The target was the protein-export protein SecB from a Gammaproteobacteria bacterium.

Target sequence: MADEQQPAFAAQRIYLKDVSYEAPNAPGIFLQEWEPEVNVEMDNSVTELDENGVYDVQLKITVTAKTGDHVAYIAEVVQGGIFLVTGFEEKDRLRLTGAVCPDTLYPYAREALSNLMTKGSFPPFLLTPVNFDYIYNKRLEDSEKTEAEPAASE

Starting minibinder sequence: RPRRDDDADADPNSWRLVMTFPPRRIPGDPLGRYRANYVIRIYNAHGDLIDEQTGSYVVPEPSAEVHLQ

In silico complex, binder last:
Amino acid sequence: MADEQQPAFAAQRIYLKDVSYEAPNAPGIFLQEWEPEVNVEMDNSVTELDENGVYDVQLKITVTAKTGDHVAYIAEVVQGGIFLVTGFEEKDRLRLTGAVCPDTLYPYAREALSNLMTKGSFPPFLLTPVNFDYIYNKRLEDSEKTEAEPAASE
Amino acid sequence: RPRRDDDADADPNSWRLVMTFPPRRIPGDPLGRYRANYVIRIYNAHGDLIDEQTGSYVVPEPSAEVHLQ
């Protein structure tokens, strides 16, 4: 019987794993005109913690701001979450941990990054909303192309 | 030593997003308004580019300044 097969998806813990901030050209950088080029990198990482559907999801966001040829700051956070994800088919679980979980973590990471920039006396760079479902779907399409050489069908 | 990256290729939870936002002052409008263009890229675990999108936004014009009569 499948009476224990009810789907459950819940954030059990949201935690900040790592925070770093560097302004390597302060204080001289504050004398320069502020016309920054901003680069934002995000990485998603998922680890199964136990056999009961408990996952650790970590969203790493690194923001590098440069004005002219000089780095103004490098700010990085690793925003973690422990999620219960049980009772789903593997396809649905992969979407939850690959898109829904990082989407859940993103506002927390955004707040932490904004605080770092403000503490550095730089104008805040406000991260826009991100469509994590779109990113996941593109990644899934790519992984399916990599597996496009099946055994011969009959 | 066996291949160490096969599992990363098959894992759709392993992705990287890179967004680049240029300096705000991109010339494009003789009236002092201008469009800032940006690039968004998605990579797989090997660093291969699997999607790229560009977009833009309008930087507020200087005429938003108040002229007192």

All structures and binding outcomes described here were predicted by computation, and none was measured.

The first mutant, p.Ile50Val, shortened a side chain in the binder's third strand that rested against target Arg139 and Asp142. Its predicted effect on binding was unfavorable, and the starting design remained the baseline. The mutant could not be placed reliably on SecB, so its contacts were unknown. Valine is one carbon shorter than isoleucine and may have covered this part of the target helix less well.

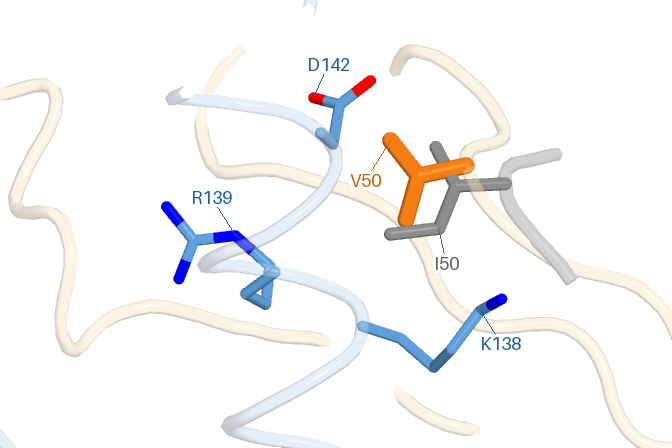
The p.Ile50Val site, with the old side chain in gray, the new one in orange, and target Lys138, Arg139 and Asp142 in blue. Dashes in these pictures mark polar contacts in a single prediction; the text goes by what most predictions agree on, which may be fewer bonds.

The substitution p.Trp15Thr replaced a loop tryptophan that lay against target Asn44, Pro102, Phe132, Ile135 and Arg139 and hydrogen-bonded to the backbones of target Asn44 and Gly98. Binding was computed to weaken relative to the baseline. No dependable bound arrangement emerged. A small threonine probably could not fill the space that the indole occupied between the target's strand and helices.

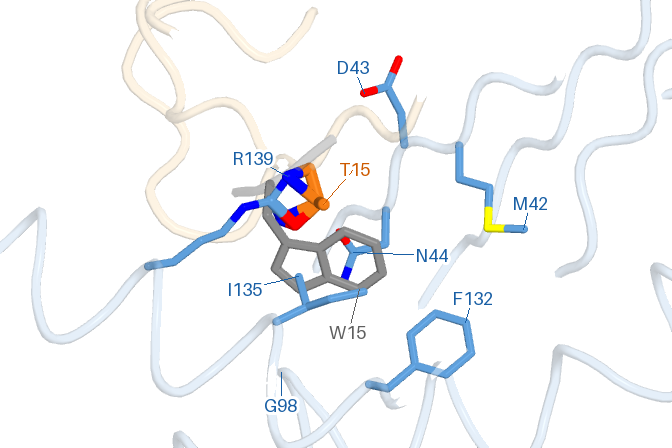
The p.Trp15Thr site among target Met42, Asn44, Gly98, Phe132, Ile135 and Arg139.

In the binder's first strand, p.Val18Phe enlarged a residue that touched target Glu41. With this substitution, SecB was expected to find the binder a looser partner. Phe18 lay against target Asn39 instead, and binder Pro23 lost its contact with target Glu37. A compact, strand-favoring valine plausibly suited this polar surface better than a bulky ring.

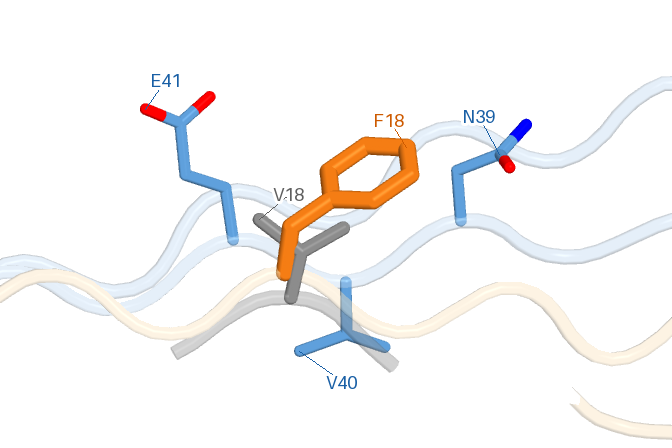
The p.Val18Phe site beside target Asn39, Val40 and Glu41.

One position along, p.Met19Leu altered a residue that paired its backbone with target Val40 and also packed against it. The predicted effect on binding was unfavorable. The complex was too uncertain for new contacts to be read, which left the cost of this conservative change unexplained.

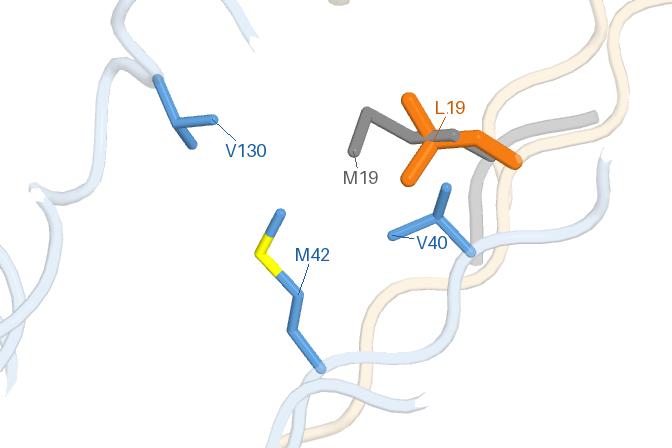
The p.Met19Leu site with target Val40, Met42 and Val130.

The mutant p.Trp15His put a smaller ring in place of the indole that reached target Pro102, Phe132 and Ile135 and bonded to the Gly98 backbone. Computed binding was greatly weakened relative to the baseline. No trustworthy placement was found. Histidine is aromatic and can donate a hydrogen bond, so this result, taken with that for threonine, suggested a need for tryptophan's size and broad nonpolar surface.

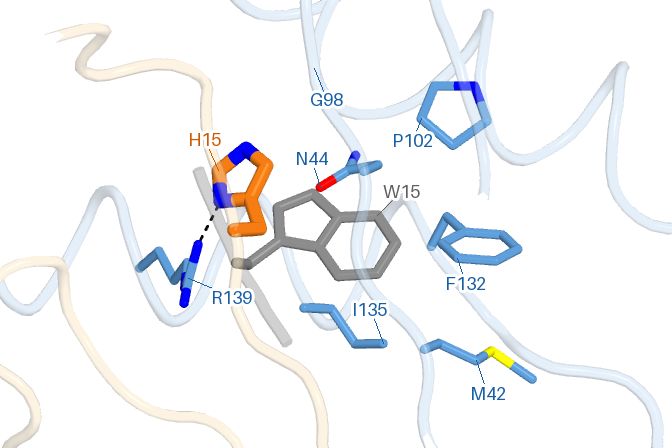
The p.Trp15His site among target Met42, Gly98, Pro102, Phe132 and Ile135.

The double mutant p.Leu17Ile/p.Ile50Ala changed the first and third strands. Binder Leu17 had paired with the backbone of target Met42 and touched Met42 and Ile135, while binder Ile50 had leaned on target Arg139 and Asp142. The pair was predicted to make a looser partner for SecB, so the starting design stayed the baseline. The mutant's position on the target was unresolved. Altered branching at 17 or lost bulk at 50 could have been responsible, the latter in keeping with p.Ile50Val, but their effects could not be separated.

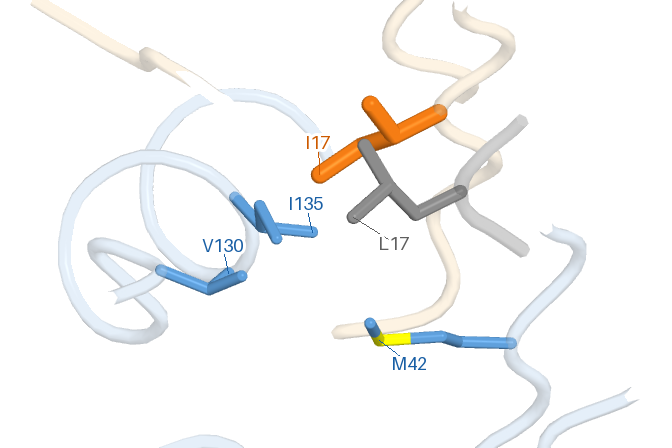
The p.Leu17Ile site, with the mutant laid onto the earlier design's pose, near target Met42, Val130 and Ile135.

Toward the end of the first strand, p.Pro23Ile replaced a proline that touched target Glu37. Its predicted effect on binding was favorable, and the mutant became the baseline. Ile23 formed a backbone-to-backbone hydrogen bond with target Pro36 and packed against Pro36 and Phe125. Proline lacks an amide hydrogen, so replacing it probably let the strand pairing extend while adding nonpolar contact. Elsewhere, binder Trp15 gained contacts with target Met42, Asp43 and Asn44, while binder Asp11 lost its bond to target Arg139 and binder Pro12 left target Leu94 and Tyr136.

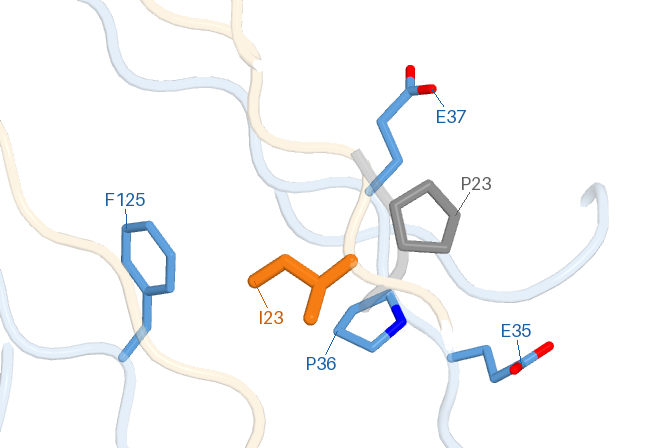
The p.Pro23Ile site with target Glu35, Pro36, Glu37 and Phe125.

Next to it, p.Pro22Lys replaced a proline that only grazed target Pro36 and Glu37. Computed binding improved relative to the baseline, and Lys22 was carried forward with Ile23. The lysine lay against target Glu37, although binder Trp15 lost a hydrogen bond to target Asn44 and binder Arg16 lost a salt bridge to target Glu41. A more regular strand and a positive charge near an acidic surface may both have helped, though Lys22 showed no salt bridge.

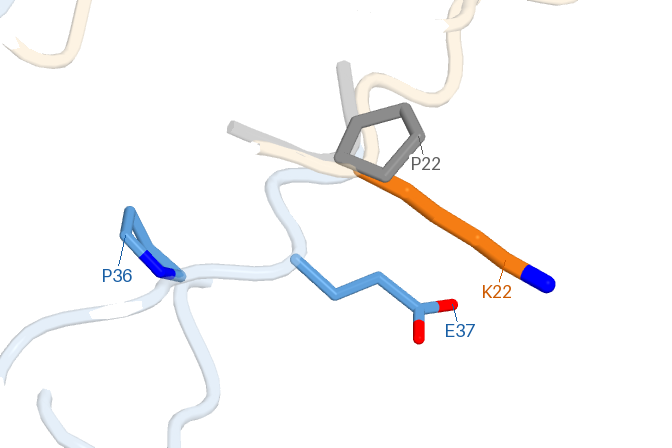
The p.Pro22Lys site beside target Pro36 and Glu37.

The substitution p.Thr20Asp changed a first-strand residue that touched target Glu37 and hydrogen-bonded to Asn39. SecB was expected to hold this mutant about as well as the baseline, and it was not kept. Asp20 retained the bond to target Asn39 but not the packing. Binder Arg24 gained a salt bridge to target Glu37 and binder Trp15 regained its bond to target Asn44, so gains and losses may have balanced.

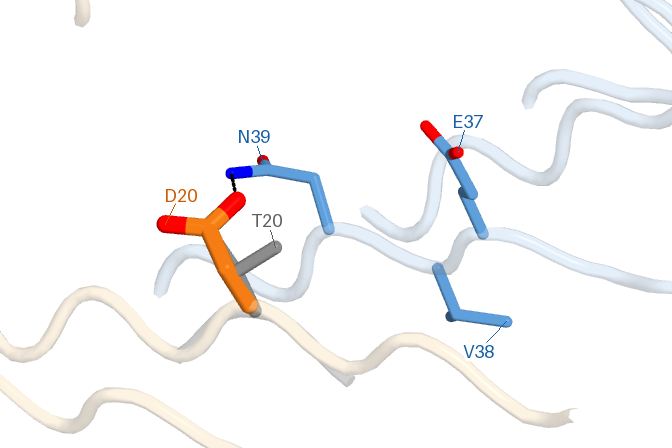
The p.Thr20Asp site with target Glu37, Val38 and Asn39.

In the binder's C-terminal loop, p.Pro62Leu replaced a residue that scarcely reached target Trp34, Pro36 and Pro124. The predicted effect on binding was essentially null, and the baseline stood. Leu62 packed against target Trp34, Pro36 and Pro123. Contact made from a presumably mobile loop may have been worth too little to matter.

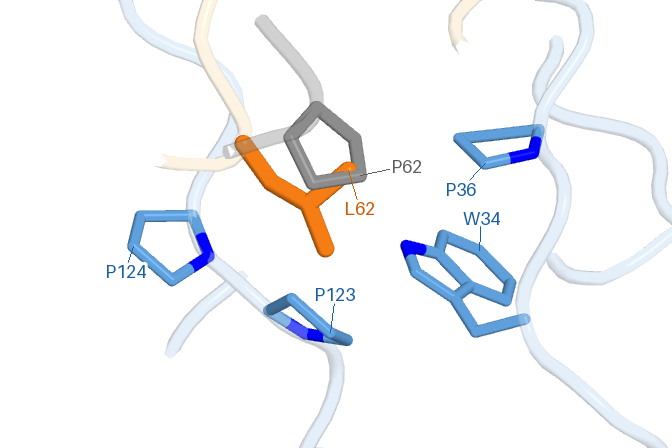
The p.Pro62Leu site near target Trp34, Pro36, Pro123 and Pro124.

The mutant p.Pro62Val put a shorter branched side chain at the same lightly engaged position. Computed binding was about level with the baseline, so proline stayed. Val62 touched target Trp34 and Pro36. As with leucine, added nonpolar contact at this patch seemed to bring little.

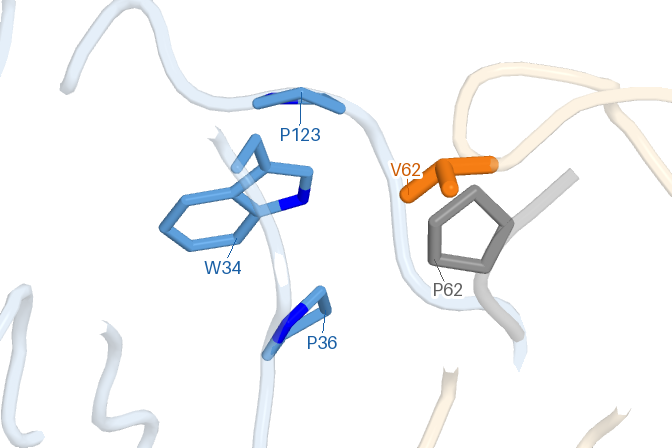
The p.Pro62Val site near target Trp34, Pro36 and Pro123.

In the N-terminal loop, p.Asp11Ser removed the charge from a residue that just brushed target Leu94. The mutant was predicted to be neither a tighter nor a looser partner and was set aside. Ser11 hydrogen-bonded to target Arg139 through its backbone. Aspartate had done the same in the starting design, so the bond probably owed little to the side chain.

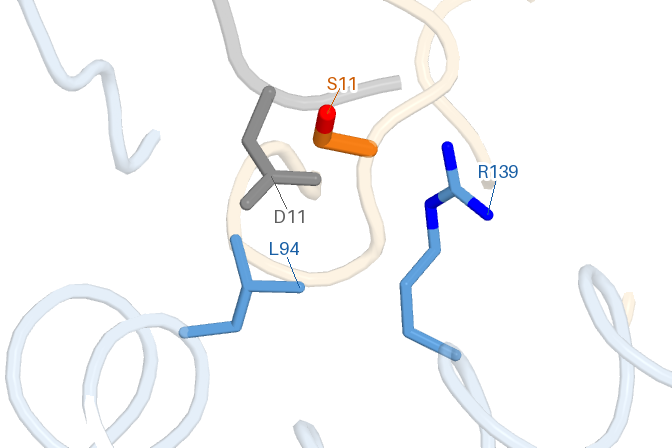
The p.Asp11Ser site, with the old binder laid onto the new pose, near target Leu94 and Arg139.

In the same loop, p.Asp9Glu lengthened an acidic residue that had no consistent target contact in the baseline. Its predicted effect on binding was negligible, and it was not retained. Glu9 formed a salt bridge with target Arg139. The cost of ordering and desolvating a flexible side chain may have offset that attraction.

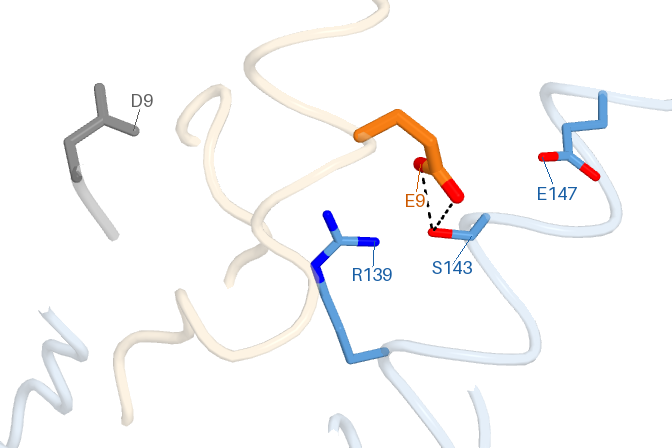
The p.Asp9Glu site, with the old binder laid onto the new pose, near target Arg139, Ser143 and Glu147.

The substitution p.Arg24Leu replaced a first-strand arginine that lay along target Glu35 and hydrogen-bonded to its backbone. Binding was computed to be about unchanged, and the baseline was kept. Leu24 made only glancing contact with target Glu35, while binder Pro12 and Asn13 picked up target Leu94 and Thr97, respectively. The arginine's contacts appeared either dispensable or easily compensated.

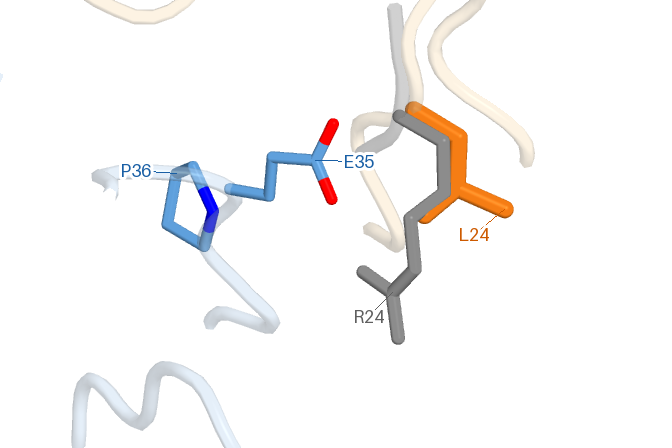
The p.Arg24Leu site beside target Glu35 and Pro36.

The double mutant p.Arg16Lys/p.Arg25Lys exchanged arginines at opposite ends of the first strand. Binder Arg16 had touched target Asp43, and binder Arg25 had made a salt bridge to target Glu33 and a backbone hydrogen bond to Glu35. SecB was expected to find this much the same partner, and neither lysine was adopted. Lys16 touched target Glu41 and Asp43 and formed a salt bridge with the former, whereas Lys25 hardly reached target Glu35. Binder Ser63 also bonded to the backbone of target Pro124, and binder Leu68 met target Val130. Both positive charges survived, and the gains may have canceled the losses.

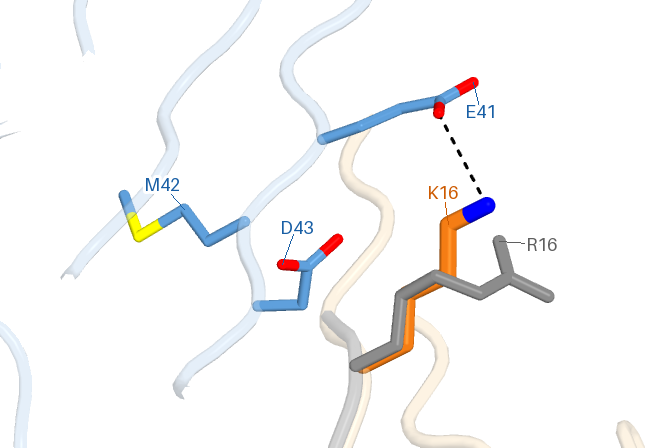
The p.Arg16Lys site with target Glu41, Met42 and Asp43.

The mutant p.Asn13Asp added a charge to a loop residue that, in the baseline, only skimmed target Leu94 and Tyr136. The predicted effect on binding was close to null, so asparagine remained. On the target, Asp13 formed a salt bridge with Arg93, hydrogen-bonded to Thr97 and Asn44, and touched Val46. Binder Trp15 reached target Leu59, and binder Arg16 paired with target Glu41. However, binder Ser14 and Asn44 lost target Arg139, and binder Leu17 lost target Ile135. The binder seemed to have traded one set of contacts for another.

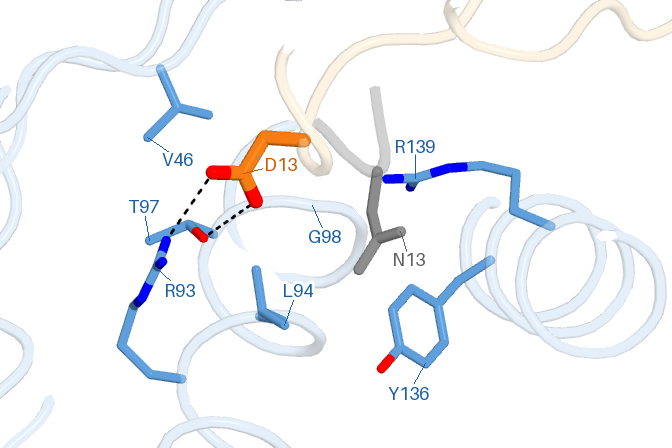
The p.Asn13Asp site among target Val46, Arg93, Leu94, Thr97 and Tyr136.

Near the N-terminus, p.Pro2Phe replaced a residue with no lasting hold on the target. Computed binding roughly matched the baseline, which was retained. Phe2 found no steady partner either, though binder Pro12 touched target Leu94. The position probably lay outside the working interface.

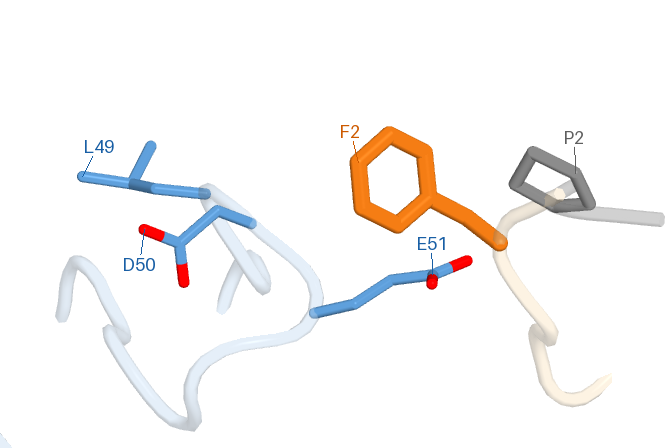
The p.Pro2Phe site with target Leu49, Asp50 and Glu51.

The double mutant p.Met19Leu/p.Ile23Phe changed first-strand residues that paired with and packed against target Val40 and Pro36, respectively. With both substitutions, SecB was predicted to find the binder a tighter partner, and the mutant became the baseline. Leu19 kept methionine's contacts, while Phe23 kept those with target Pro36 and reached Phe125, which Ile23 had no longer packed against in the preceding baseline. Binder Leu17 gained target Val130, and binder Tyr34 engaged target Trp34 and Glu35. Binder Thr20 and Arg24 let go of target Glu37 and Glu35, respectively. Aromatic packing at 23 was a plausible contributor, since p.Met19Leu alone had been unfavorable. That comparison used the starting design, however, and Phe23 was never tested alone, so the gain belonged to the pair.

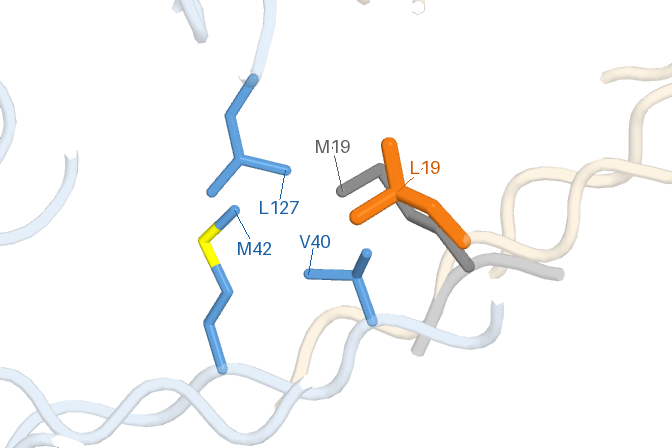
The p.Met19Leu site with target Val40, Met42 and Leu127.

The substitution p.Val18Pro replaced the first-strand valine that rested on target Glu41. Its predicted effect on binding was strongly unfavorable, and the baseline stood. Pro18 made only faint contact with target Val40 and Glu41, and binder Leu17 lost target Val130, although binder Asn13 gained target Asn44, Leu94 and Thr97. Proline likely distorted the strand between binder residues 17 and 19, which both paired with the target backbone.

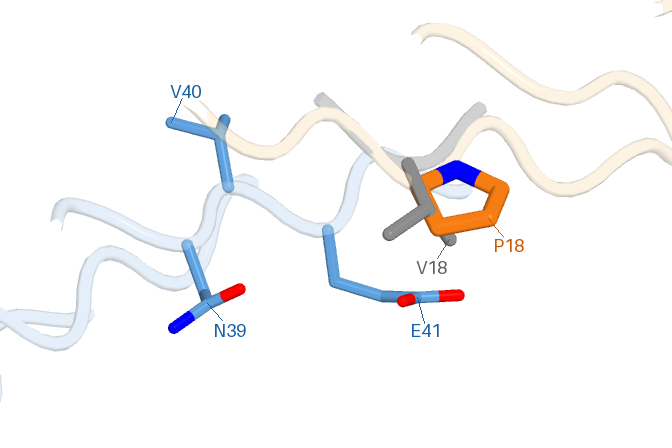
The p.Val18Pro site beside target Asn39, Val40 and Glu41.

The best design overall carried p.Met19Leu/p.Pro22Lys/p.Pro23Phe relative to the start. It was predicted to bind far better than the starting design, and its interface was modelled with confidence.

Final sequence: RPRRDDDADADPNSWRLVLTFKFRRIPGDPLGRYRANYVIRIYNAHGDLIDEQTGSYVVPEPSAEVHLQ

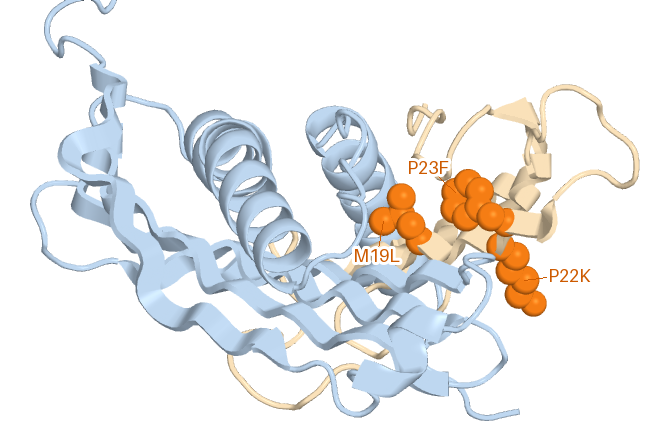
The whole final complex, with the target in pale blue, the binder in pale orange, and side chains that differ from the start as orange spheres.

The predictions favored a binder that laid an unbroken strand alongside SecB's own, with binder positions 17, 19, 21 and 23 pairing with the backbones of target Met42, Val40, Val38 and Pro36. These positions carried nonpolar side chains: leucine at 17, phenylalanines at 21 and 23 against target Phe125, and leucine at 19, which was favored only in the company of Phe23. The intervening positions faced the target's polar and acidic side chains and suited a compact valine at 18, a hydrogen-bonding threonine or aspartate at 20, and lysine at 22. Beyond the strand, the predictions favored tryptophan at binder position 15, set between the target's strand and helices, and isoleucine at 50 against target Arg139 and Asp142.

The predictions disfavored proline within the pairing strand, a bulky ring at binder position 18, and smaller side chains at 15 or 50. They were largely indifferent to the substitutions tried at binder loop positions 2, 9, 11, 13 and 62, even when a new salt bridge or nonpolar contact appeared, so a regular strand with well-fitted nonpolar anchors looked more valuable than extra contacts at the edges.